# Design review: a minibinder for an Aha1-like domain

The site on this target, an actinomycete Activator of Hsp90 ATPase homologue 1/2-like C-terminal domain-containing protein, poses a problem of mixed chemistry. Small hydrophobic side chains lie along a helix among acidic and basic ones, flanked by loops and strands. A binder has to cover the nonpolar surface while accommodating the charges around it.

Target sequence: MATTRIGRHFNAPRGTVYRLLVDAEAVRAWMVPDGMVSAVHRFEPEEGGVFSITVERDETSDAGATAPQHHAYYGRFVSLVPDERVMEVLEFVTDMPDMAGAQTITFMLADAGDGTDLEVLHEGVPTGMTLAENDVAWQVALGKMVALAERGTVG

Starting binder, 86 residues: SSREEREFLYRLFRRYGGYRFYEFFRLILARDDRLLRKLYRRVMAALGRGELGSREAAREFFSDFYEENREEFRRVDDAYYRRRRR

Predicted structure:
């Protein structure tokens, strides 16, 4: 059972970053591999609330040509502390034993100057992924999240 | 040329089922010729030694390359996303 820790700085206040974690349209936009599109079926951002998401290959993308046809995952929000922390438990909908099992993702926010430092703690990473593969997946997602958070930010 | 080197690497990713790295590497290698050439040289050397003959070997190779160059990947990625690709 593997754990990934990834930090990322945002030139945006914690409130802006927090909203991206708990807004379905934002999650749809940043928490998706390139070459894929996501569909949010449920997204109830409250303690005990559930989420259910499918991710499908974008047939028009070069990156999509190399991806699995689709994935699905579901879970629930375990802890929501506004502007500070989001903790989720989730699992993939899969027939592959090495991709099965419960995963825990904790997003932790702290002020860093005028911006925010986000730390992601991903526990229970499936054995079907190397640490490098999971790290790269997070770097892609967090890059998109930074772009969203800093869009329209004034100076 | 850098274009030919990228096209070769993308074909290699497709052949060995390296989709988990394809997305990230494609974005980064399109923006940084130094990292592209470093990877290309490593791939050509590994092919010459017969060290990329299976999906598992390729996954390990790309994982090792990422870990060895983690900071360079991060710097290029940070610059790319902050400038907002079109």
């Amino acid at each position: 059972m593997a754990t990934t820790r990834i930090g990322r700085h945002f030139n945006a206040p914690r409130g802006t970053v927090y909203r991206l974690l708990v807004d379905a349209e934002a999650v749809r936009a940043w928490m998706v591999p390139d070459g894929m599109v996501s569909a949010v079926h449920r997204f109830e951002p409250e303690e005990g609330g559930v989420f259910s998401i499918t991710v499908e290959r974008d047939e028009t993308s070069d990156a999509g040509a190399t991806a699995p046809q689709h994935h699905a995952y579901y879970g629930r929000f375990v802890s929501l502390v506004p502007d500070e922390r989001v903790m989720e438990v989730l699992e993939f909908v899969t027939d592959m034993p090495d991709m099965a099992g419960a995963q825990t993702i904790t997003f932790m926010l702290a002020d860093a100057g005028d911006g925010t430092d986000l730390e992601v703690l991903h526990e229970g990473v499936p054995t079907g992924m190397t640490l490098a593969e999971n790290d790269v997946a997070w770097q892609v997602a967090l890059g998109k999240m930074v772009a969203l958070a800093e869009r329209g930010t004034v100076g | 040329s850098s274009r030919e080197e990228r096209e070769f690497l993308y074909r290699l990713f497709r052949r060995y089922g390296g989709y988990r790295f394809y997305e990230f590497f494609r974005l980064i290698l399109a923006r940084d010729d130094r990292l592209l050439r470093k990877l290309y040289r490593r791939v050509m050397a590994a092919l010459g030694r017969g060290e990329l003959g299976s999906r598992e070997a390729a996954r390990e190779f790309f994982s090792d390359f990422y870990e060895e160059n983690r900071e360079e990947f991060r710097r290029v990625d940070d610059a790319y996303y902050r400038r907002r690709r079109r």

Every structure and binding outcome here comes from prediction, and none from experiment. All mutations are in the binder, and each mutant is built on the best design so far, called the baseline.

## The binder's tail, central loop and helices

The first mutant has tyrosine in place of Arg85, a tail residue with no steady target contact. Benchmarked against the baseline, it ranks lower for predicted binding. It has no reliable pose, and the contacts do not explain the loss.

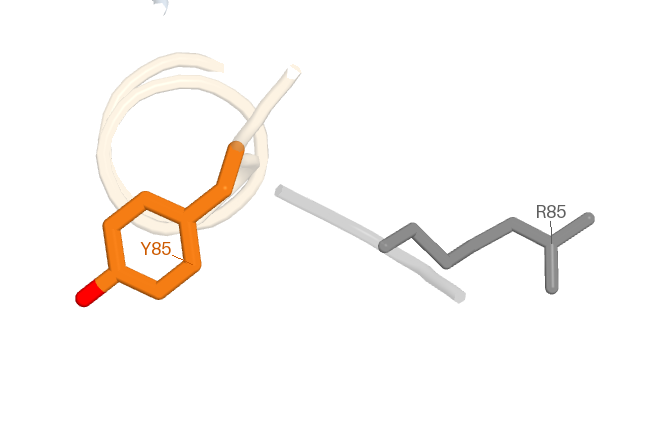
Tyrosine in place of Arg85, overlaid on the earlier pose with no target residue near enough to draw; close-ups show old side chains gray, new ones orange and target residues blue. Here and below, any dashes link polar atoms that lie close in one sampled model; some don't hold up in repeat predictions, and the text doesn't count them.

The next combines threonine in place of Tyr19 with histidine in place of Tyr66. Tyr19 rests on the target's Thr66, Ala67 and Pro68 loop, and Tyr66 on its helical Ala132, Asp135 and Val136. Per the run, the pair appears to compromise predicted binding. The pose becomes uncertain. Both replacements are smaller and may cover less surface, but their effects cannot be separated.

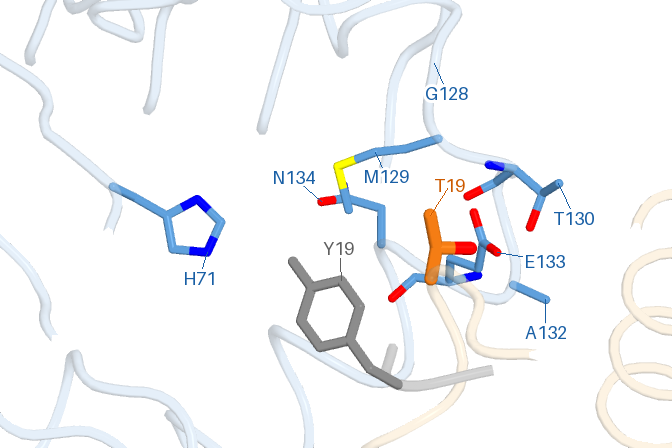
Threonine in place of Tyr19, overlaid on the earlier pose, with target residues including Met129, Thr130 and Glu133.

Tyrosine in place of Glu23 changes a helix 2 residue that lies against the target's Asp34. From what the model says, this likely diminishes binding. No dependable complex emerges, and a bulky ring may fit poorly beside that loop.

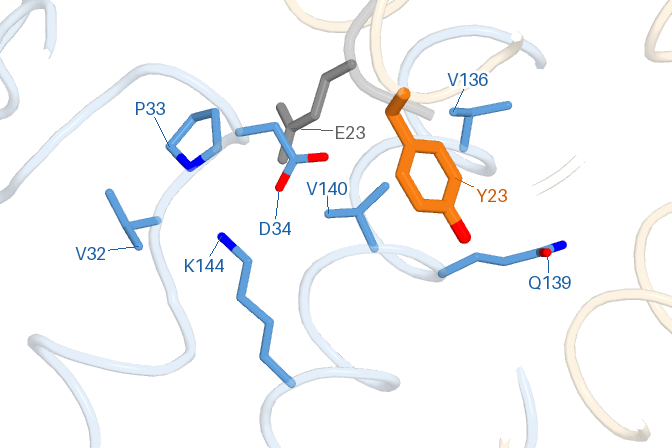
Tyrosine in place of Glu23, with the target's Pro33, Asp34, Val140 and Lys144.

Lysine in place of Tyr19 alters only the ring lying on the target's Thr66, Ala67 and Pro68. Against the baseline, this mutant ranks lower for predicted binding. Its placement is unsettled, perhaps because a flexible, charged chain is a poor substitute for a flat ring against alanine and proline.

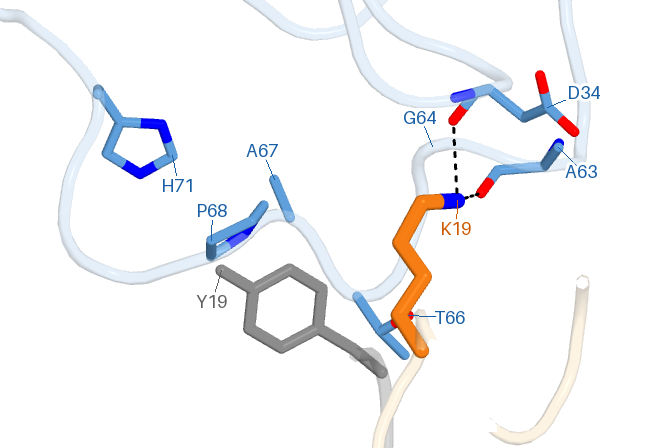
Lysine in place of Tyr19, with the target's Thr66, Ala67 and Pro68.

Glutamine in place of Arg20 changes the neighboring loop residue, which leans on the target's Met129 and Glu133. Per the run, it appears to weaken predicted binding. The model cannot dock it with confidence. Glutamine may offer too little surface to span methionine and glutamate.

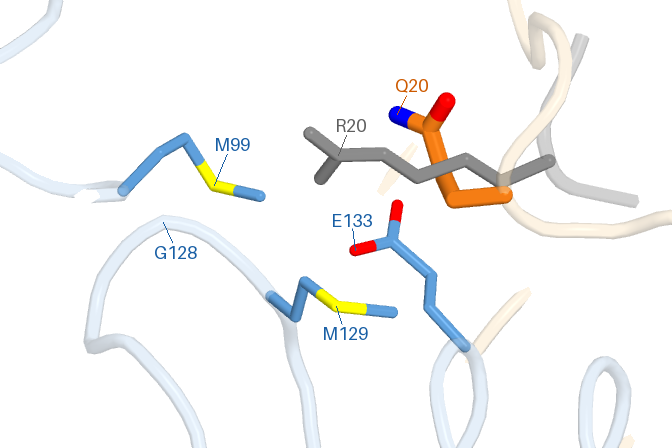
Glutamine in place of Arg20, overlaid on the earlier pose, with the target's Met129 and Glu133.

Tryptophan in place of Tyr19 comes with isoleucine in place of Phe21. Tyr19 covers the target loop around Pro68, while Phe21 contacts the target's Ala132, Glu133 and Val136. The model says this combination likely diminishes binding. No trustworthy pose results. Both replacements offer nonpolar surface, so shape may matter, though either could be responsible.

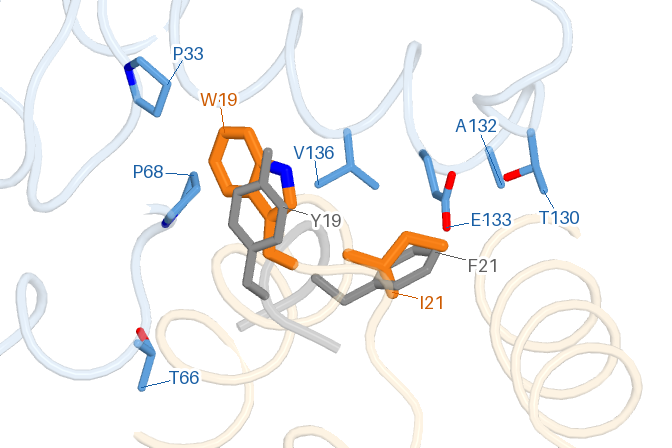
Tryptophan in place of Tyr19 and isoleucine in place of Phe21, with the target's Pro68, Ala132 and Val136.

Tyrosine in place of Phe21 adds just a hydroxyl to the ring on the target's Ala132, Glu133 and Val136. Benchmarked against the baseline, it ranks lower in predicted binding. The pose is again doubtful. A snug, largely nonpolar seat that suits phenylalanine's exact shape would fit both results at this position.

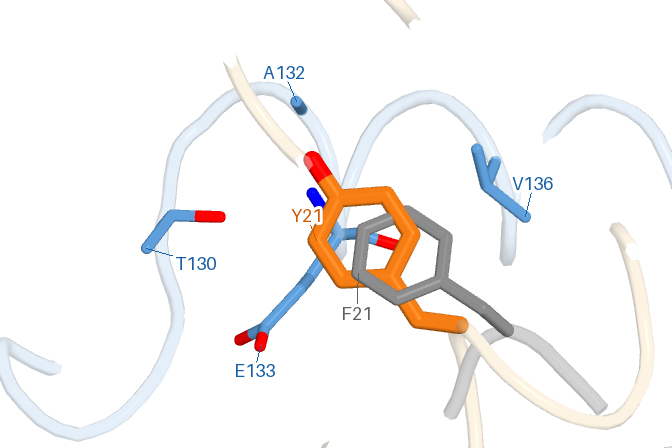
Tyrosine in place of Phe21, with the target's Ala132, Glu133 and Val136.

Threonine in place of Arg59, in helix 4, removes a side chain that hydrogen-bonds to the target's Gly128 backbone and forms a salt bridge with its Glu133. Per the run, predicted binding appears to suffer. The mutant finds no firm placement, and threonine probably lacks the reach and charge to keep those links.

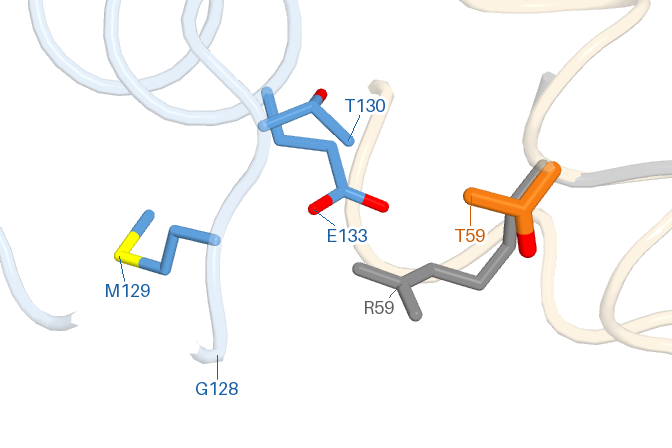
Threonine in place of Arg59, overlaid on the earlier pose, with the target's Gly128 and Glu133.

Glutamine in place of Tyr19 is paired with histidine in place of Arg26. Tyr19 sits on the target's Pro68 loop, whereas Arg26 only grazes its Asp34 and Ala63. From what the model says, binding likely weakens. The complex is poorly defined. Losing the tyrosine ring is a plausible cause, but histidine may contribute.

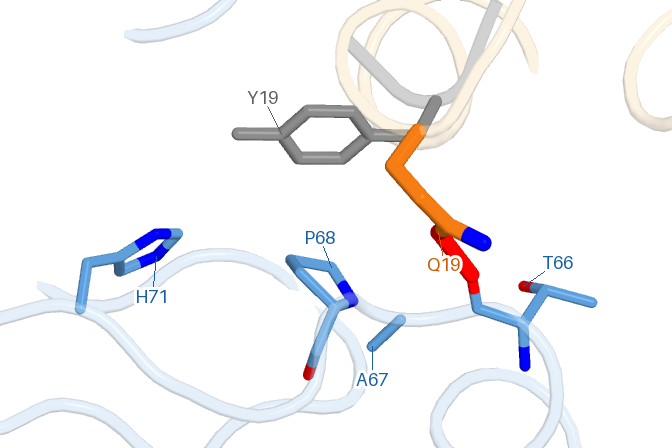
Glutamine in place of Tyr19, with the target's Thr66, Ala67 and Pro68.

## Along the target helix and its edges

Proline in place of Phe24 accompanies tyrosine in place of Ser63. Phe24 covers the target's Val136, Gln139 and Val140, and Ser63 hydrogen-bonds to its Thr130. Compared with the baseline, the mutant ranks lower for predicted binding. No convincing pose appears. Proline removes a ring and may distort helix 2, while tyrosine may crowd a small polar site.

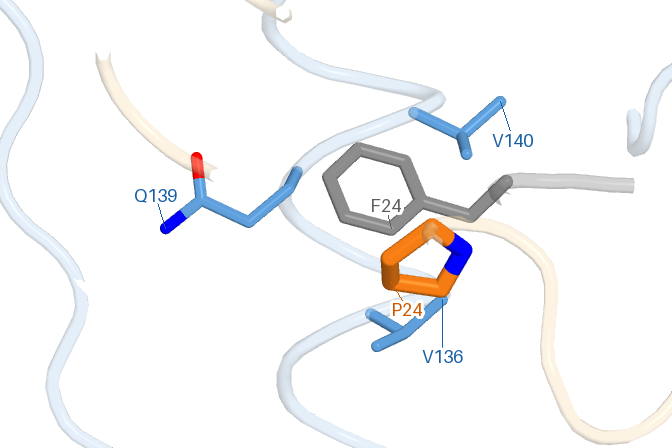
Proline in place of Phe24, overlaid on the earlier pose, with the target's Val136, Gln139 and Val140.

Another mutant carries isoleucine in place of Leu27 and leucine in place of Glu67. Leu27 brushes the target's Asp34, and Glu67 presses on its Ala132. Per the run, the pair appears to boost predicted binding, and both mutations enter the baseline. Ile27 and Leu67 keep the same partners. Leucine plausibly suits alanine's methyl group better than a carboxylate does, especially near the target's acidic Glu133 and Asp135, but neither mutation is tested alone.

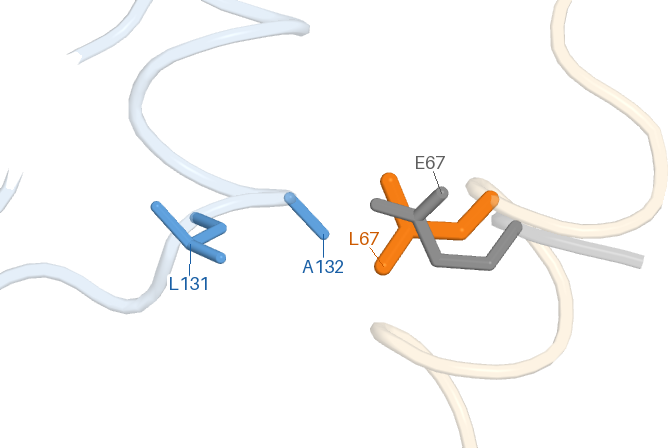
Leucine in place of Glu67, with the target's Leu131 and Ala132.

Tyrosine in place of Arg85 returns on this baseline, where the arginine now touches the target's Ala147. The model says it likely has little effect on binding, so the baseline stays. Tyrosine makes the same contact, suggesting that either side chain serves at this edge. The contrast with the earlier attempt shows that an outcome can depend on the surrounding design.

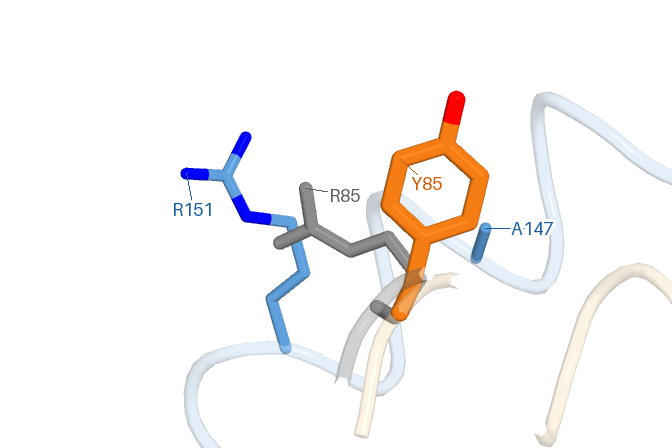
Tyrosine in place of Arg85, with the target's Ala147 and Arg151.

Tyrosine in place of Arg20 replaces a residue that lies on the target's Met129 and Glu133, forming a salt bridge with the latter. Benchmarked against the baseline, it ranks about equally for predicted binding and is not kept. The ring loses the bridge but retains both partners and adds the target's Ala137, while binder Arg14 gains a salt bridge to target Asp62. Taken with the glutamine result, this suggests that a large packing surface can stand in for charge here.

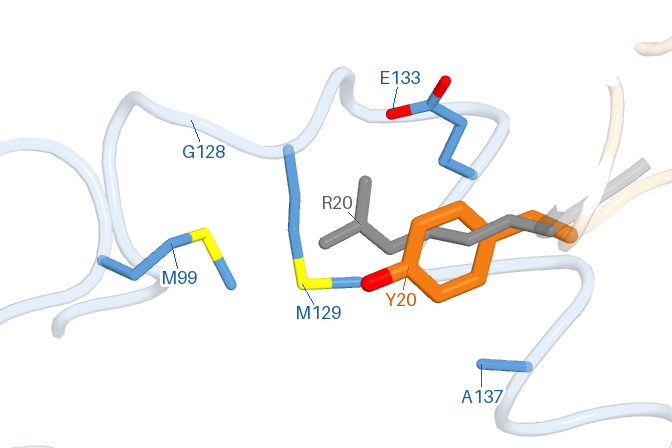
Tyrosine in place of Arg20, with the target's Met129, Glu133 and Ala137.

Histidine in place of Arg59 is combined with aspartate in place of Leu67. Arg59 holds the target's Gly128 backbone and Glu133, and Leu67 covers its Ala132. Per the run, these appear to compromise predicted binding severely. The model yields no credible pose. Histidine, like threonine, is probably too short, and aspartate returns an acid to a nonpolar contact, but the share of each is unknown.

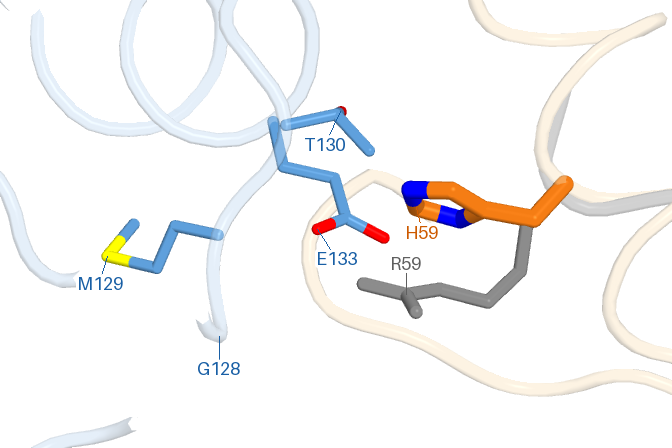
Histidine in place of Arg59, overlaid on the earlier pose, with the target's Gly128 and Glu133.

## Between the target's Asp34 loop and Val140

Threonine in place of Asp77 changes a helix 4 residue that began in a salt bridge with the target's Arg8 but now only skims Arg8 and Gln139. From what the model says, it likely enhances binding greatly, and it joins the baseline. Thr77 itself makes only light contact with the target's Gln139, Val140 and Gly143. Elsewhere, binder Glu23 leaves target Ala63, gains Pro33 and Val140, and hydrogen-bonds to the Asp34 backbone, while binder Phe24 loses Val140. Removing a charge beside nonpolar surface may let the whole interface settle differently.

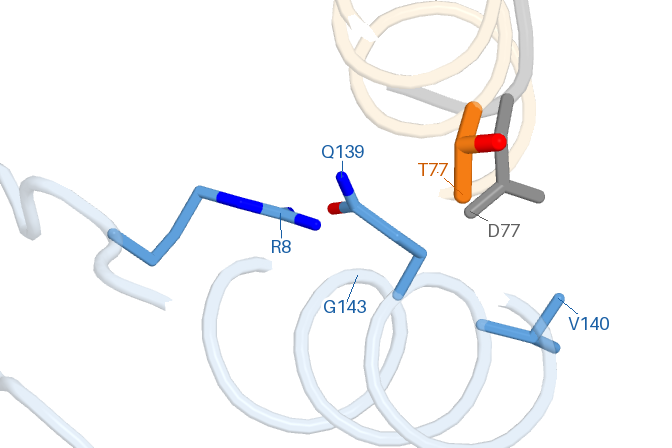
Threonine in place of Asp77, with the target's Arg8, Gln139, Val140 and Gly143.

Arginine in place of Glu23 comes with glutamine in place of Phe73. Glu23 contacts the target's Pro33, Asp34 and Val140, bonding to the Asp34 backbone and bridging to Lys144, though it sits near Asp34's like charge. Phe73 covers the target's Val136, Gln139 and Val140. Against the baseline, the mutant ranks lower for predicted binding. Arg23 merely grazes Val136, and Gln73 holds no steady contact. Binder Phe21 also loses its contacts, although Phe24 gains target Ala132 and Thr77 closes on Val140. Either mutation could have unseated the interface.

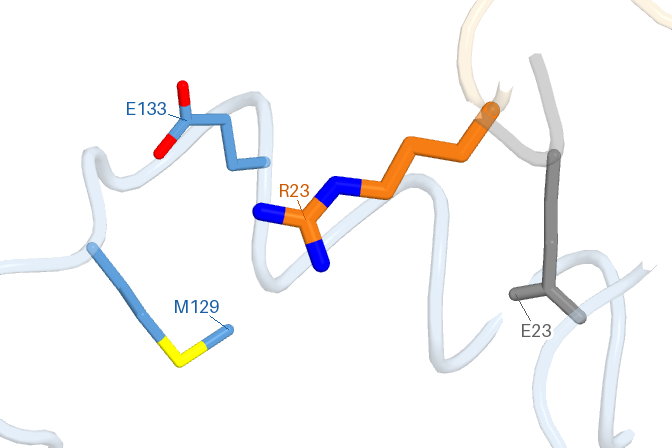
Arginine in place of Glu23, with the old binder overlaid on the new pose and the target's Met129 and Glu133 drawn.

Arginine in place of Ile27 changes a residue that now rests on the target's Val140. Per the run, it appears to compromise predicted binding heavily. Arg27 forms a salt bridge with target Asp34, and binder Phe24 regains Val140, but Glu23 loses its Pro33 contact and backbone hydrogen bond. The new ion pair, even with less repulsion between Glu23 and Asp34, apparently cannot repay the lost packing and bond.

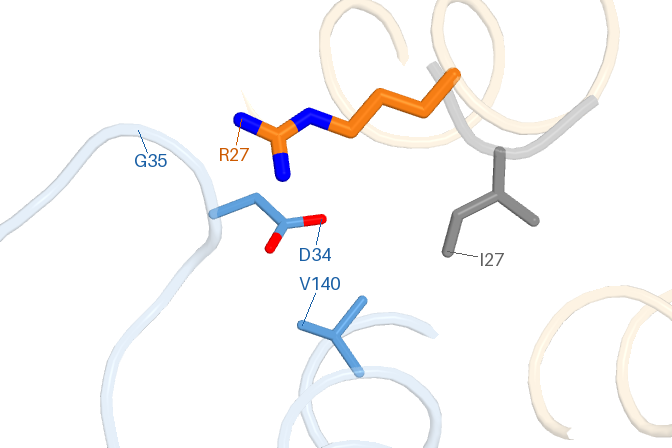
Arginine in place of Ile27, with the target's Asp34, Gly35 and Val140.

## What this target asks of a binder

The best design carries isoleucine in place of Leu27, leucine in place of Glu67 and threonine in place of Asp77. It ranks far above the start for predicted binding, with a confidently modelled interface.

Final sequence: SSREEREFLYRLFRRYGGYRFYEFFRIILARDDRLLRKLYRRVMAALGRGELGSREAAREFFSDFYLENREEFRRVTDAYYRRRRR

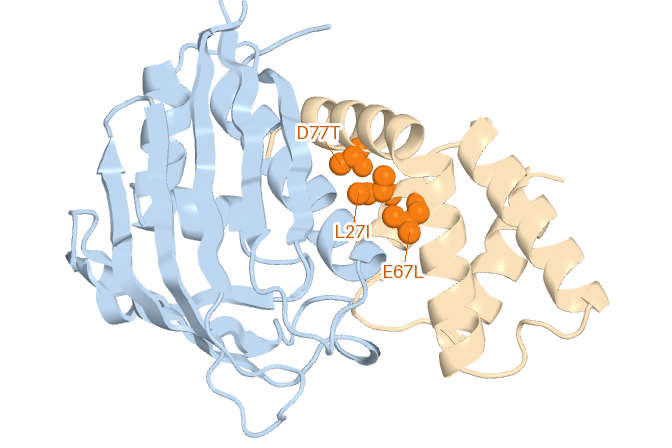
The whole final complex, with the target pale blue, the binder pale orange and the side chains that differ from the start as orange spheres.

The predictions favor hydrophobic cover along the target's Ala132, Val136 and Val140, supplied by binder Phe21, Phe24, Ile27, Tyr66, Leu67, Phe73 and Tyr81, with small, neutral Thr77 alongside. They also favor Tyr19 on the target's Ala67 and Pro68, and a large side chain, arginine or tyrosine, at binder position 20.

Polar links surround this patch. Binder Arg59 reaches the target's Gly128 backbone and Glu133, and binder Glu23 reaches its Asp34 backbone and Lys144. The binder's Arg26, Arg70, Asp78 and Arg82 pair with the target's Asp34, Asp135, Arg8 and Glu150, respectively, though none is tested alone.

The predictions argue against shortening Arg59, replacing Tyr19 or Glu23, and adding even a hydroxyl to Phe21. They also disfavor aspartate at binder position 77, probably an acid at 67, and trading Ile27's hydrophobic contact for a salt bridge.